The target was a phage-related protein, possibly one domain of it: MDDDEDIIEIPLRPLVWMGDSLKNIRSFPEDVRASLGYSLQLVQAGETPMDAKLFKGVGSSVYEIVKRYDTDTYRAVYAVKIGEKIYVLHVFQKKSKQGIKTPQADVDLIKQRYKDAVAREKQQ

The starting binder was a nanobody (VHH) of 116 residues: QVQLVESGGGLVQPRGSLRLSCAASGFSISDYPMSWYRQAPGKEREMVSTINEWELYTNYSDSVKGRFTISRDNAKNTVYLHMNSLKPEDTAVYYCNAKGFPGLPWGQGTQVTVSS

Predicted complex (target, then binder):
């Protein structure tokens, strides 16, 4: 087996779930949970997942992972430059009938949690 | 000092069950994916199972799917491997480790022996 060659000692950055983000991801379909979880582990290893894109208008180095499942998308928004940790700011489902743009309520929550993460990092 | 201590191995008959434990000290497992590996005499160490730190996914080698279950208890800083329907091919020393922790030493492992 190649498992010993797959034991690479790559440090993983700690990850913080803001607010109800972990609760939300646990409510998603199993395939979505596993896929998002794997993508977030890649982020911890210092990679940008192929399905991640820059999330503008909130702060420095904020990204969004987008997973399609059935007719909806499932999204995880995270920040990589607030400190040494990864902050998952918001995790939510976006139904296809809601159009293309992220709903303003979700944007406002992401902005607030970005500020909260900055404040939390300064207390550390 | 950081340490992993495996336990729970033993001699068991075919189709028997065992529960292995991996107790960590000197660091918190809550930040790391945890894996079980096994090594039979004369063979290379192979991955058996992995559970990620948020319990969003688990992975199993084909040889153990449906028979073994990995779990973790972060409050006890411990990872488990529940082994059911054991076969002679499962005979090995079992080890745990954390992914993404450079320099974490392997433990001594725990011997599982399946014989009639």

The site combined a largely helical face of the target, flanked by the strand residues Leu15 and Trp17, with a loop around Pro11 and Leu12. Numbering is sequential along each chain and follows no antibody scheme. The binder's CDR2 covered the helical face. Its Glu53 hydrogen-bonded to target Gln44, its Trp54 and Leu56 shared a mostly hydrophobic patch around target Trp17, and its Tyr57 lay along the helix carrying target Ala34, Gly37, Tyr38 and Gln41. Binder Pro33, Gly100 and Pro102 met the loop, while framework residues Tyr37 and Trp106 rested against target Ile7. All structures and changes in binding described here were computed, and none was measured.

The first trial, p.Gly103Gln in CDR3, reduced predicted binding. Neither glycine nor glutamine made a lasting contact with the target, so the contacts did not explain the result. Glycine allows backbone angles that other residues resist, and the loop may have needed that freedom.

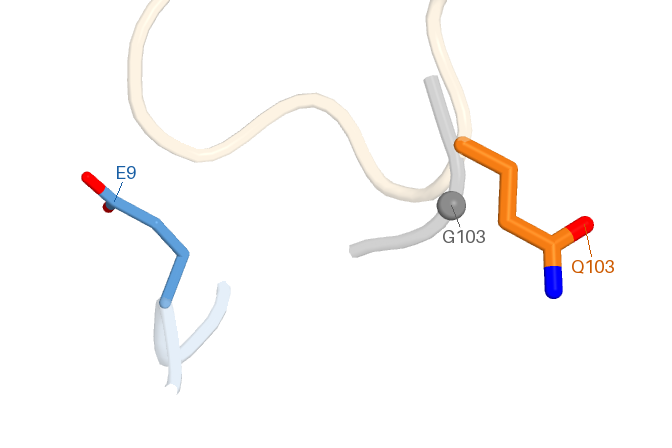
The p.Gly103Gln edit near target Glu9, with the old side chain in gray, the new one in orange and the target in blue. In every panel, a dashed line is a polar contact in that particular model; the text counts only contacts that most of the models share.

The CDR2 edit p.Glu53Gln was favored by the calculation and entered the parent sequence. Glutamine kept the hydrogen bond that glutamate had made to target Gln44. The binder shifted, and its Leu56 lost contact with target Trp17 and Gly37, as did its Tyr57 with target Tyr38. Those losses could hardly account for a gain, but a neutral amide may have been cheaper to bury than a carboxylate of the same reach.

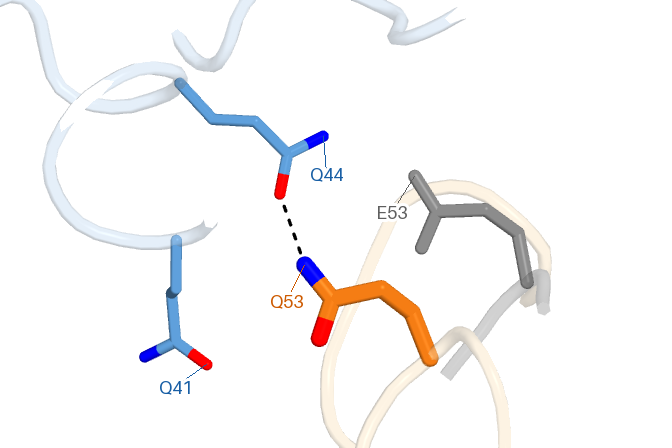
The p.Glu53Gln edit with target Gln41 and Gln44.

Predicted binding improved with p.Asn52Gly, which was also carried forward. The asparagine had only grazed target Gly37 and Gln41, and glycine made no persistent contact. Nearby, however, binder Leu56 returned to target Gly37 and binder Tyr57 to target Tyr38. Removing an underused polar side chain probably let CDR2 settle more closely on the helix.

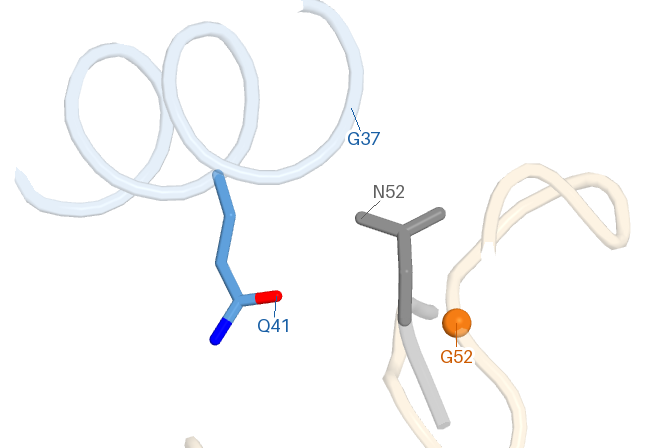
The p.Asn52Gly edit beside target Gly37 and Gln41.

In CDR3, p.Lys99Arg was disfavored by the calculation. Lysine had brushed target Leu12. Arginine came near target Asp6 and Gln41 as well, but engaged none of them firmly, and the binder moved. The bulkier charged group seemed to disturb the fit without earning a stable salt bridge.

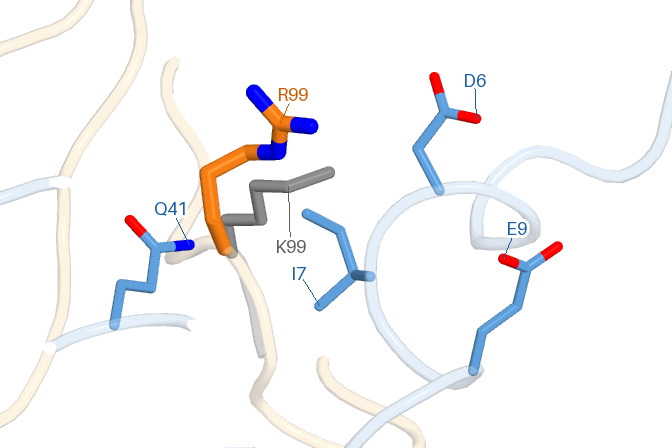
The p.Lys99Arg edit with target Asp6, Ile7, Glu9 and Gln41.

With p.Asp31Arg in CDR1, the nanobody was less likely to bind, by the model. Aspartate had no regular partner on the target in this parent sequence, whereas arginine hydrogen-bonded to the backbone of target Leu12. That bond may have been too little to pay for reversing the charge and ordering a long, flexible side chain.

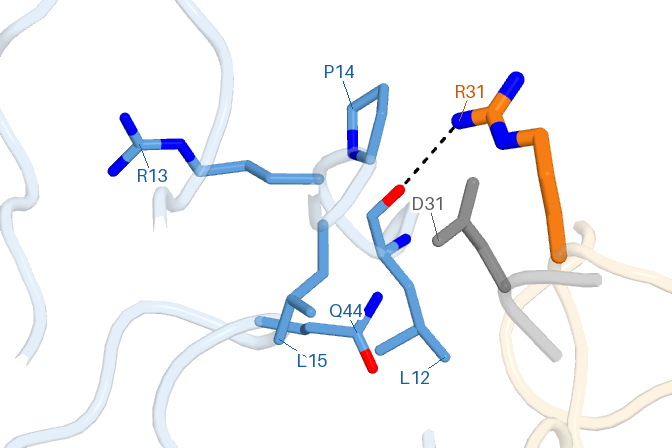
The p.Asp31Arg edit with target Leu12, Arg13, Pro14, Leu15 and Gln44.

At the same position, p.Asp31Trp was predicted to be severely damaging. The indole found target Leu12 and Pro14, and in the altered pose binder Leu56 gained a backbone hydrogen bond to target Arg33. Meanwhile binder Pro33 came off target Leu12, binder Leu56 left target Gly37, and binder Tyr57 lost its bond to target Gln41. The large ring apparently made room for itself at the expense of more useful interactions.

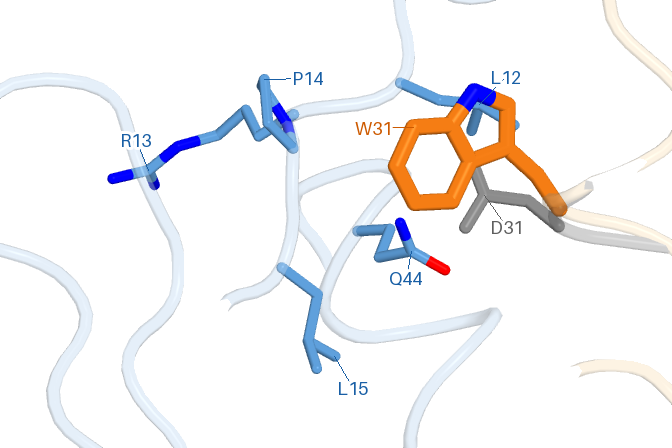
The p.Asp31Trp edit with target Leu12 to Leu15 and Gln44, the old binder superposed on the new pose.

The next trial, p.Leu56Phe in CDR2, sharply reduced predicted binding. Leucine had nestled among target Trp17, Ile25, Arg33 and Gly37. The phenylalanine variant could not be placed reliably on the target, so its contacts could not be read. A rigid aromatic ring was plausibly too large for this recess.

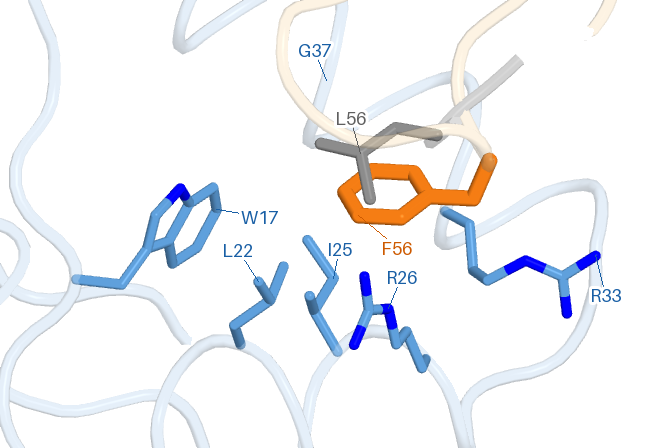
The p.Leu56Phe edit among target Trp17, Leu22, Ile25, Arg26, Arg33 and Gly37.

The smaller substitution p.Leu56Val was strongly disfavored by the calculation too, and again left the binding mode uncertain. Valine is shorter and branches next to the backbone, so it may have fallen short of target Trp17 and Ile25. Together, the two trials suggested that this pocket selected for leucine's shape as well as its hydrophobicity.

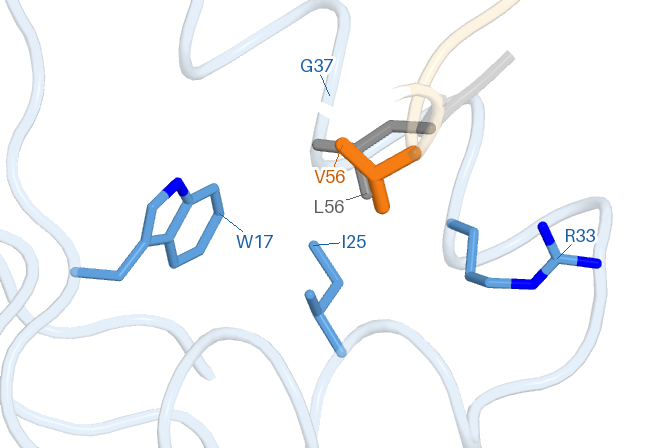
The p.Leu56Val edit among target Trp17, Ile25, Arg33 and Gly37.

Next door, p.Glu55Arg was expected to reduce affinity. Glutamate had made no consistent contact, and arginine merely skimmed target Arg26, bringing like charges together. The binder repositioned: its Gln53 traded target Gln44 for Gly37, its Asp31 picked up target Gln44, and its Pro33 and Leu56 left target Leu12 and Gly37, respectively. Charge repulsion was a reasonable explanation for the rearrangement.

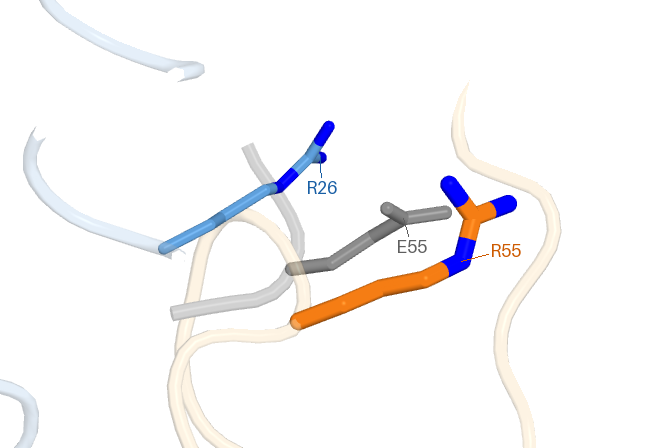
The p.Glu55Arg edit with target Arg26.

Predicted binding was essentially unchanged by p.Asp31Glu. Neither acid held on to the target, although the backbone of binder Gly100 gained a hydrogen bond to target Glu9. In this pose the extra methylene appeared to matter little, and the parent sequence kept its aspartate.

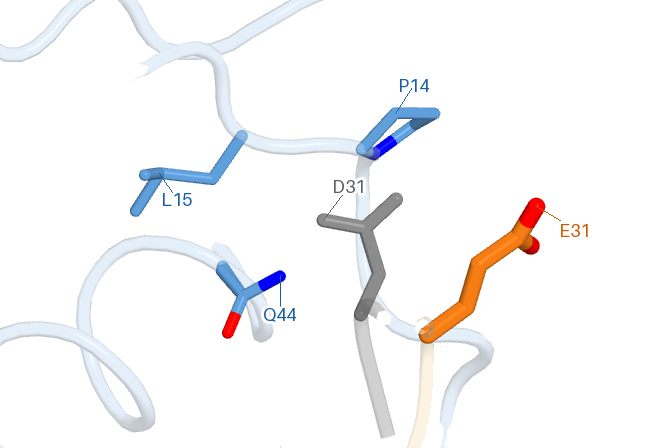
The p.Asp31Glu edit with target Pro14, Leu15 and Gln44.

The CDR3 edit p.Ala98Tyr was predicted to be advantageous and joined the parent sequence. Alanine had not engaged the target, but the tyrosine ring lay against target Leu12. As the pose adjusted, that leucine lost its contact with binder Pro33 and its backbone pairing with binder Gly100. In exchange, binder Tyr32 hydrogen-bonded to the backbone of target Leu12, binder Gln53 to the backbone of target Gly37, and the backbone of binder Leu56 to target Arg33. The benefit probably came from both covering a hydrophobic side chain and reseating CDR1 and CDR2.

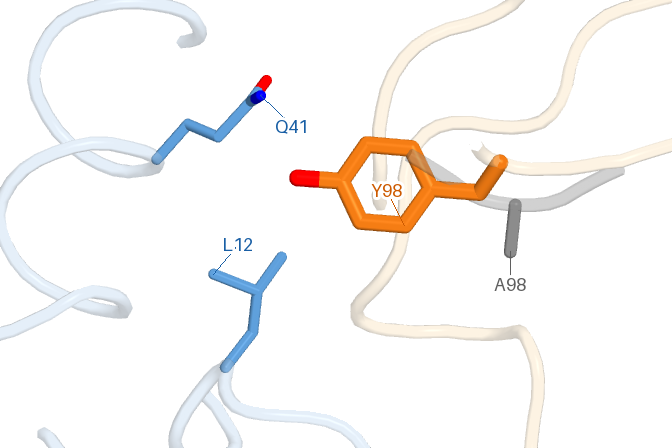
The p.Ala98Tyr edit with target Leu12 and Gln41, the old binder superposed on the new pose.

On this parent sequence, p.Pro33Leu in CDR1 made binding much less likely, by the model. Proline now rested on target Gln41, and leucine reached target Tyr38 as well. The binder moved, bringing its Gln53 against target Gly37 and giving its Lys99 a backbone hydrogen bond to target Gln41. However, binder Leu56 lost its packing against target Arg33 and Gly37, and binder Tyr57 its bond to target Gln41. The extra bulk may have levered that part of CDR2 off the helix.

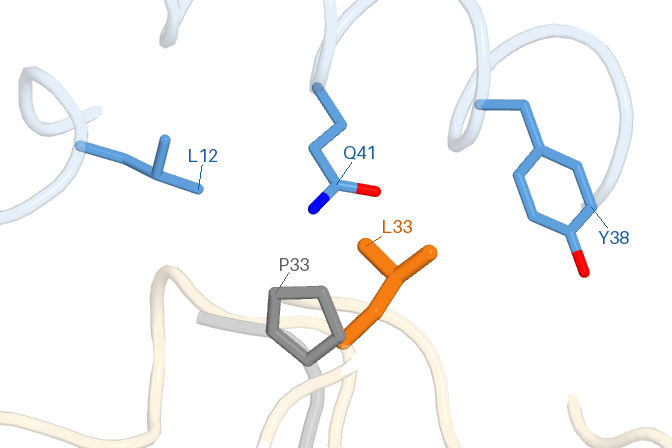
The p.Pro33Leu edit with target Leu12, Tyr38 and Gln41.

The p.Gln53Ser edit was expected to reduce affinity greatly. Glutamine had bridged the backbone of target Gly37 and target Gln44 with hydrogen bonds, whereas serine scarcely reached Gln44. Binder Asp31 gained a bond to target Gln44, and binder Tyr32 met target Pro11 but lost its bond to the target Leu12 backbone. Serine was presumably too short to span the helix as the amide had.

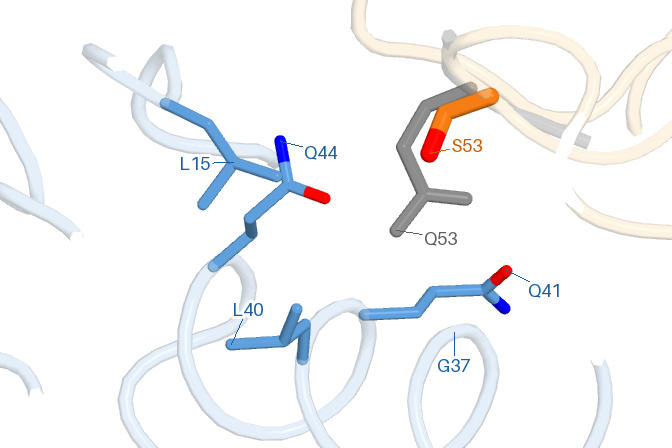
The p.Gln53Ser edit with target Leu15, Gly37, Leu40, Gln41 and Gln44.

Removing a CDR2 hydroxyl with p.Tyr57Phe reduced predicted binding. The ring stayed on target Ala34 and Tyr38 and also touched Gly37, but it could no longer hydrogen-bond to target Gln41. The bond from binder Tyr32 to the target Leu12 backbone went too. The hydroxyl likely helped fix the ring's position along the helix.

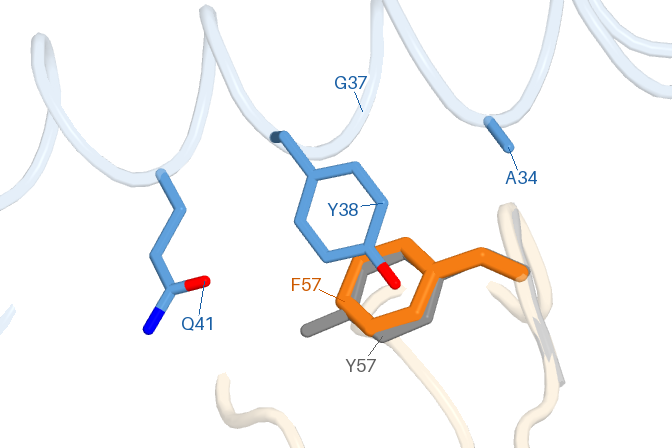
The p.Tyr57Phe edit with target Ala34, Gly37, Tyr38 and Gln41.

Removing the whole side chain with p.Tyr57Gly was predicted to be highly damaging, and no trustworthy arrangement of the complex emerged. Glycine had nothing with which to replace the packing on target Ala34 and Tyr38 or the bond to Gln41. Small residues such as target Ala34 and Gly37 leave a flat patch on a helix, and the milder result with phenylalanine suggested that covering it with a ring mattered in itself.

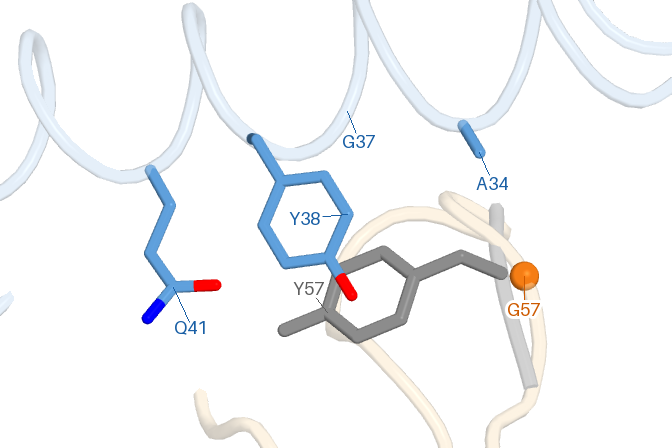
The p.Tyr57Gly edit with target Ala34, Gly37, Tyr38 and Gln41, the variant superposed on the earlier design's pose.

When p.Asp31Glu was tried on the parent sequence containing Tyr98, the calculation strongly disfavored it. Aspartate now lay against target Pro14, hydrogen-bonded to the backbone of target Leu15, and used its own backbone to bond to target Gln44. Glutamate made only glancing contact with these residues and target Leu12, and binder Tyr32 lost its bond to that leucine's backbone. An edit tolerated while the position was free had become costly, probably because the new contacts demanded a precise side-chain length.

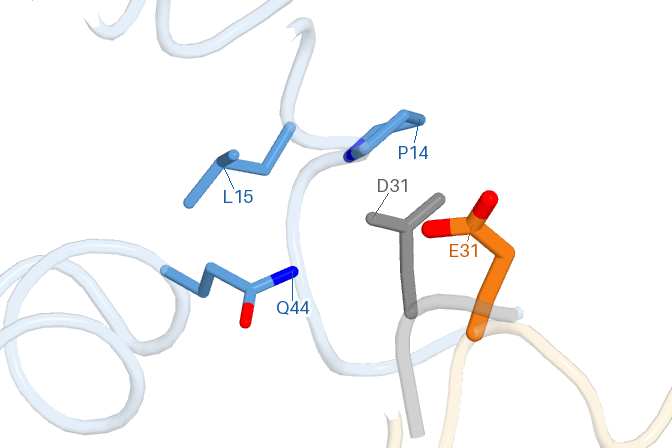
The p.Asp31Glu edit beside target Pro14, Leu15 and Gln44.

At the neighboring CDR1 position, p.Tyr32Phe greatly reduced predicted binding. The ring still leaned on target Leu12, but without the hydroxyl it could not bond to that residue's backbone. The pose changed, breaking the bond from binder Asp31 to target Leu15, a salt bridge from binder Glu55 to target Arg26, and the packing of binder Leu56 against target Arg33. The hydroxyl thus seemed to steady both CDR1 and CDR2 on the target.

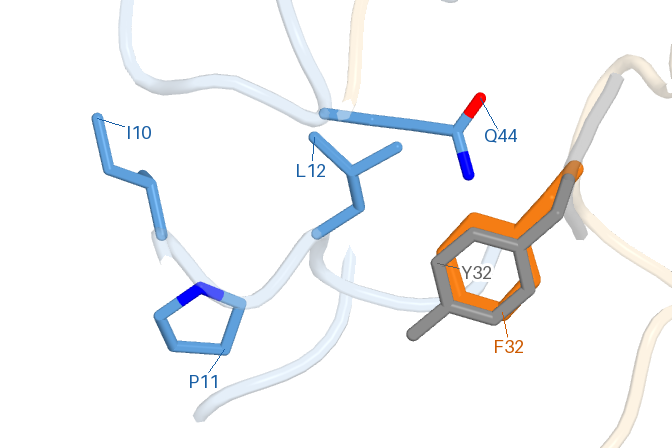
The p.Tyr32Phe edit with target Ile10, Pro11, Leu12 and Gln44.

The best design overall was p.Asn52Gly + p.Glu53Gln + p.Ala98Tyr. Its predicted binding was much improved over the start, and its interface was modelled with confidence.

Its sequence was: QVQLVESGGGLVQPRGSLRLSCAASGFSISDYPMSWYRQAPGKEREMVSTIGQWELYTNYSDSVKGRFTISRDNAKNTVYLHMNSLKPEDTAVYYCNYKGFPGLPWGQGTQVTVSS

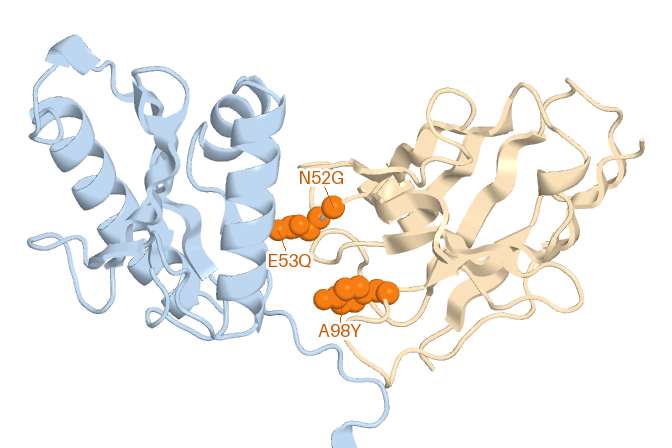
The whole final complex, with the target in pale blue, the binder in pale orange and the side chains that differ from the start as orange spheres.

On the target's helical face, the predictions favored a closely fitted CDR2. That meant leucine at binder position 56 for the pocket by target Trp17 and Ile25, tyrosine at 57 to cover the helix and bond to target Gln41, and a long, neutral amide at 53, with glycine preferred to asparagine at 52. Binder Trp54 against target Trp17 and Leu22, and binder Asn59 bonded to target Tyr38, also belonged to the modelled interface, though neither was varied. Along the target's loop, the predictions favored an aromatic ring at binder position 98 over target Leu12, with binder Tyr32 and the short acid Asp31 hydrogen-bonding to the target backbone.

The changes to avoid, by the model, were resizing binder Leu56, shortening Gln53, stripping the hydroxyl from Tyr32 or Tyr57, adding bulk at 31, 33, 99 or 103, and placing a positive charge at 55 opposite target Arg26. A new contact was generally disfavored when it came at the price of loosening the hold of binder Leu56 and Tyr57 on the helix.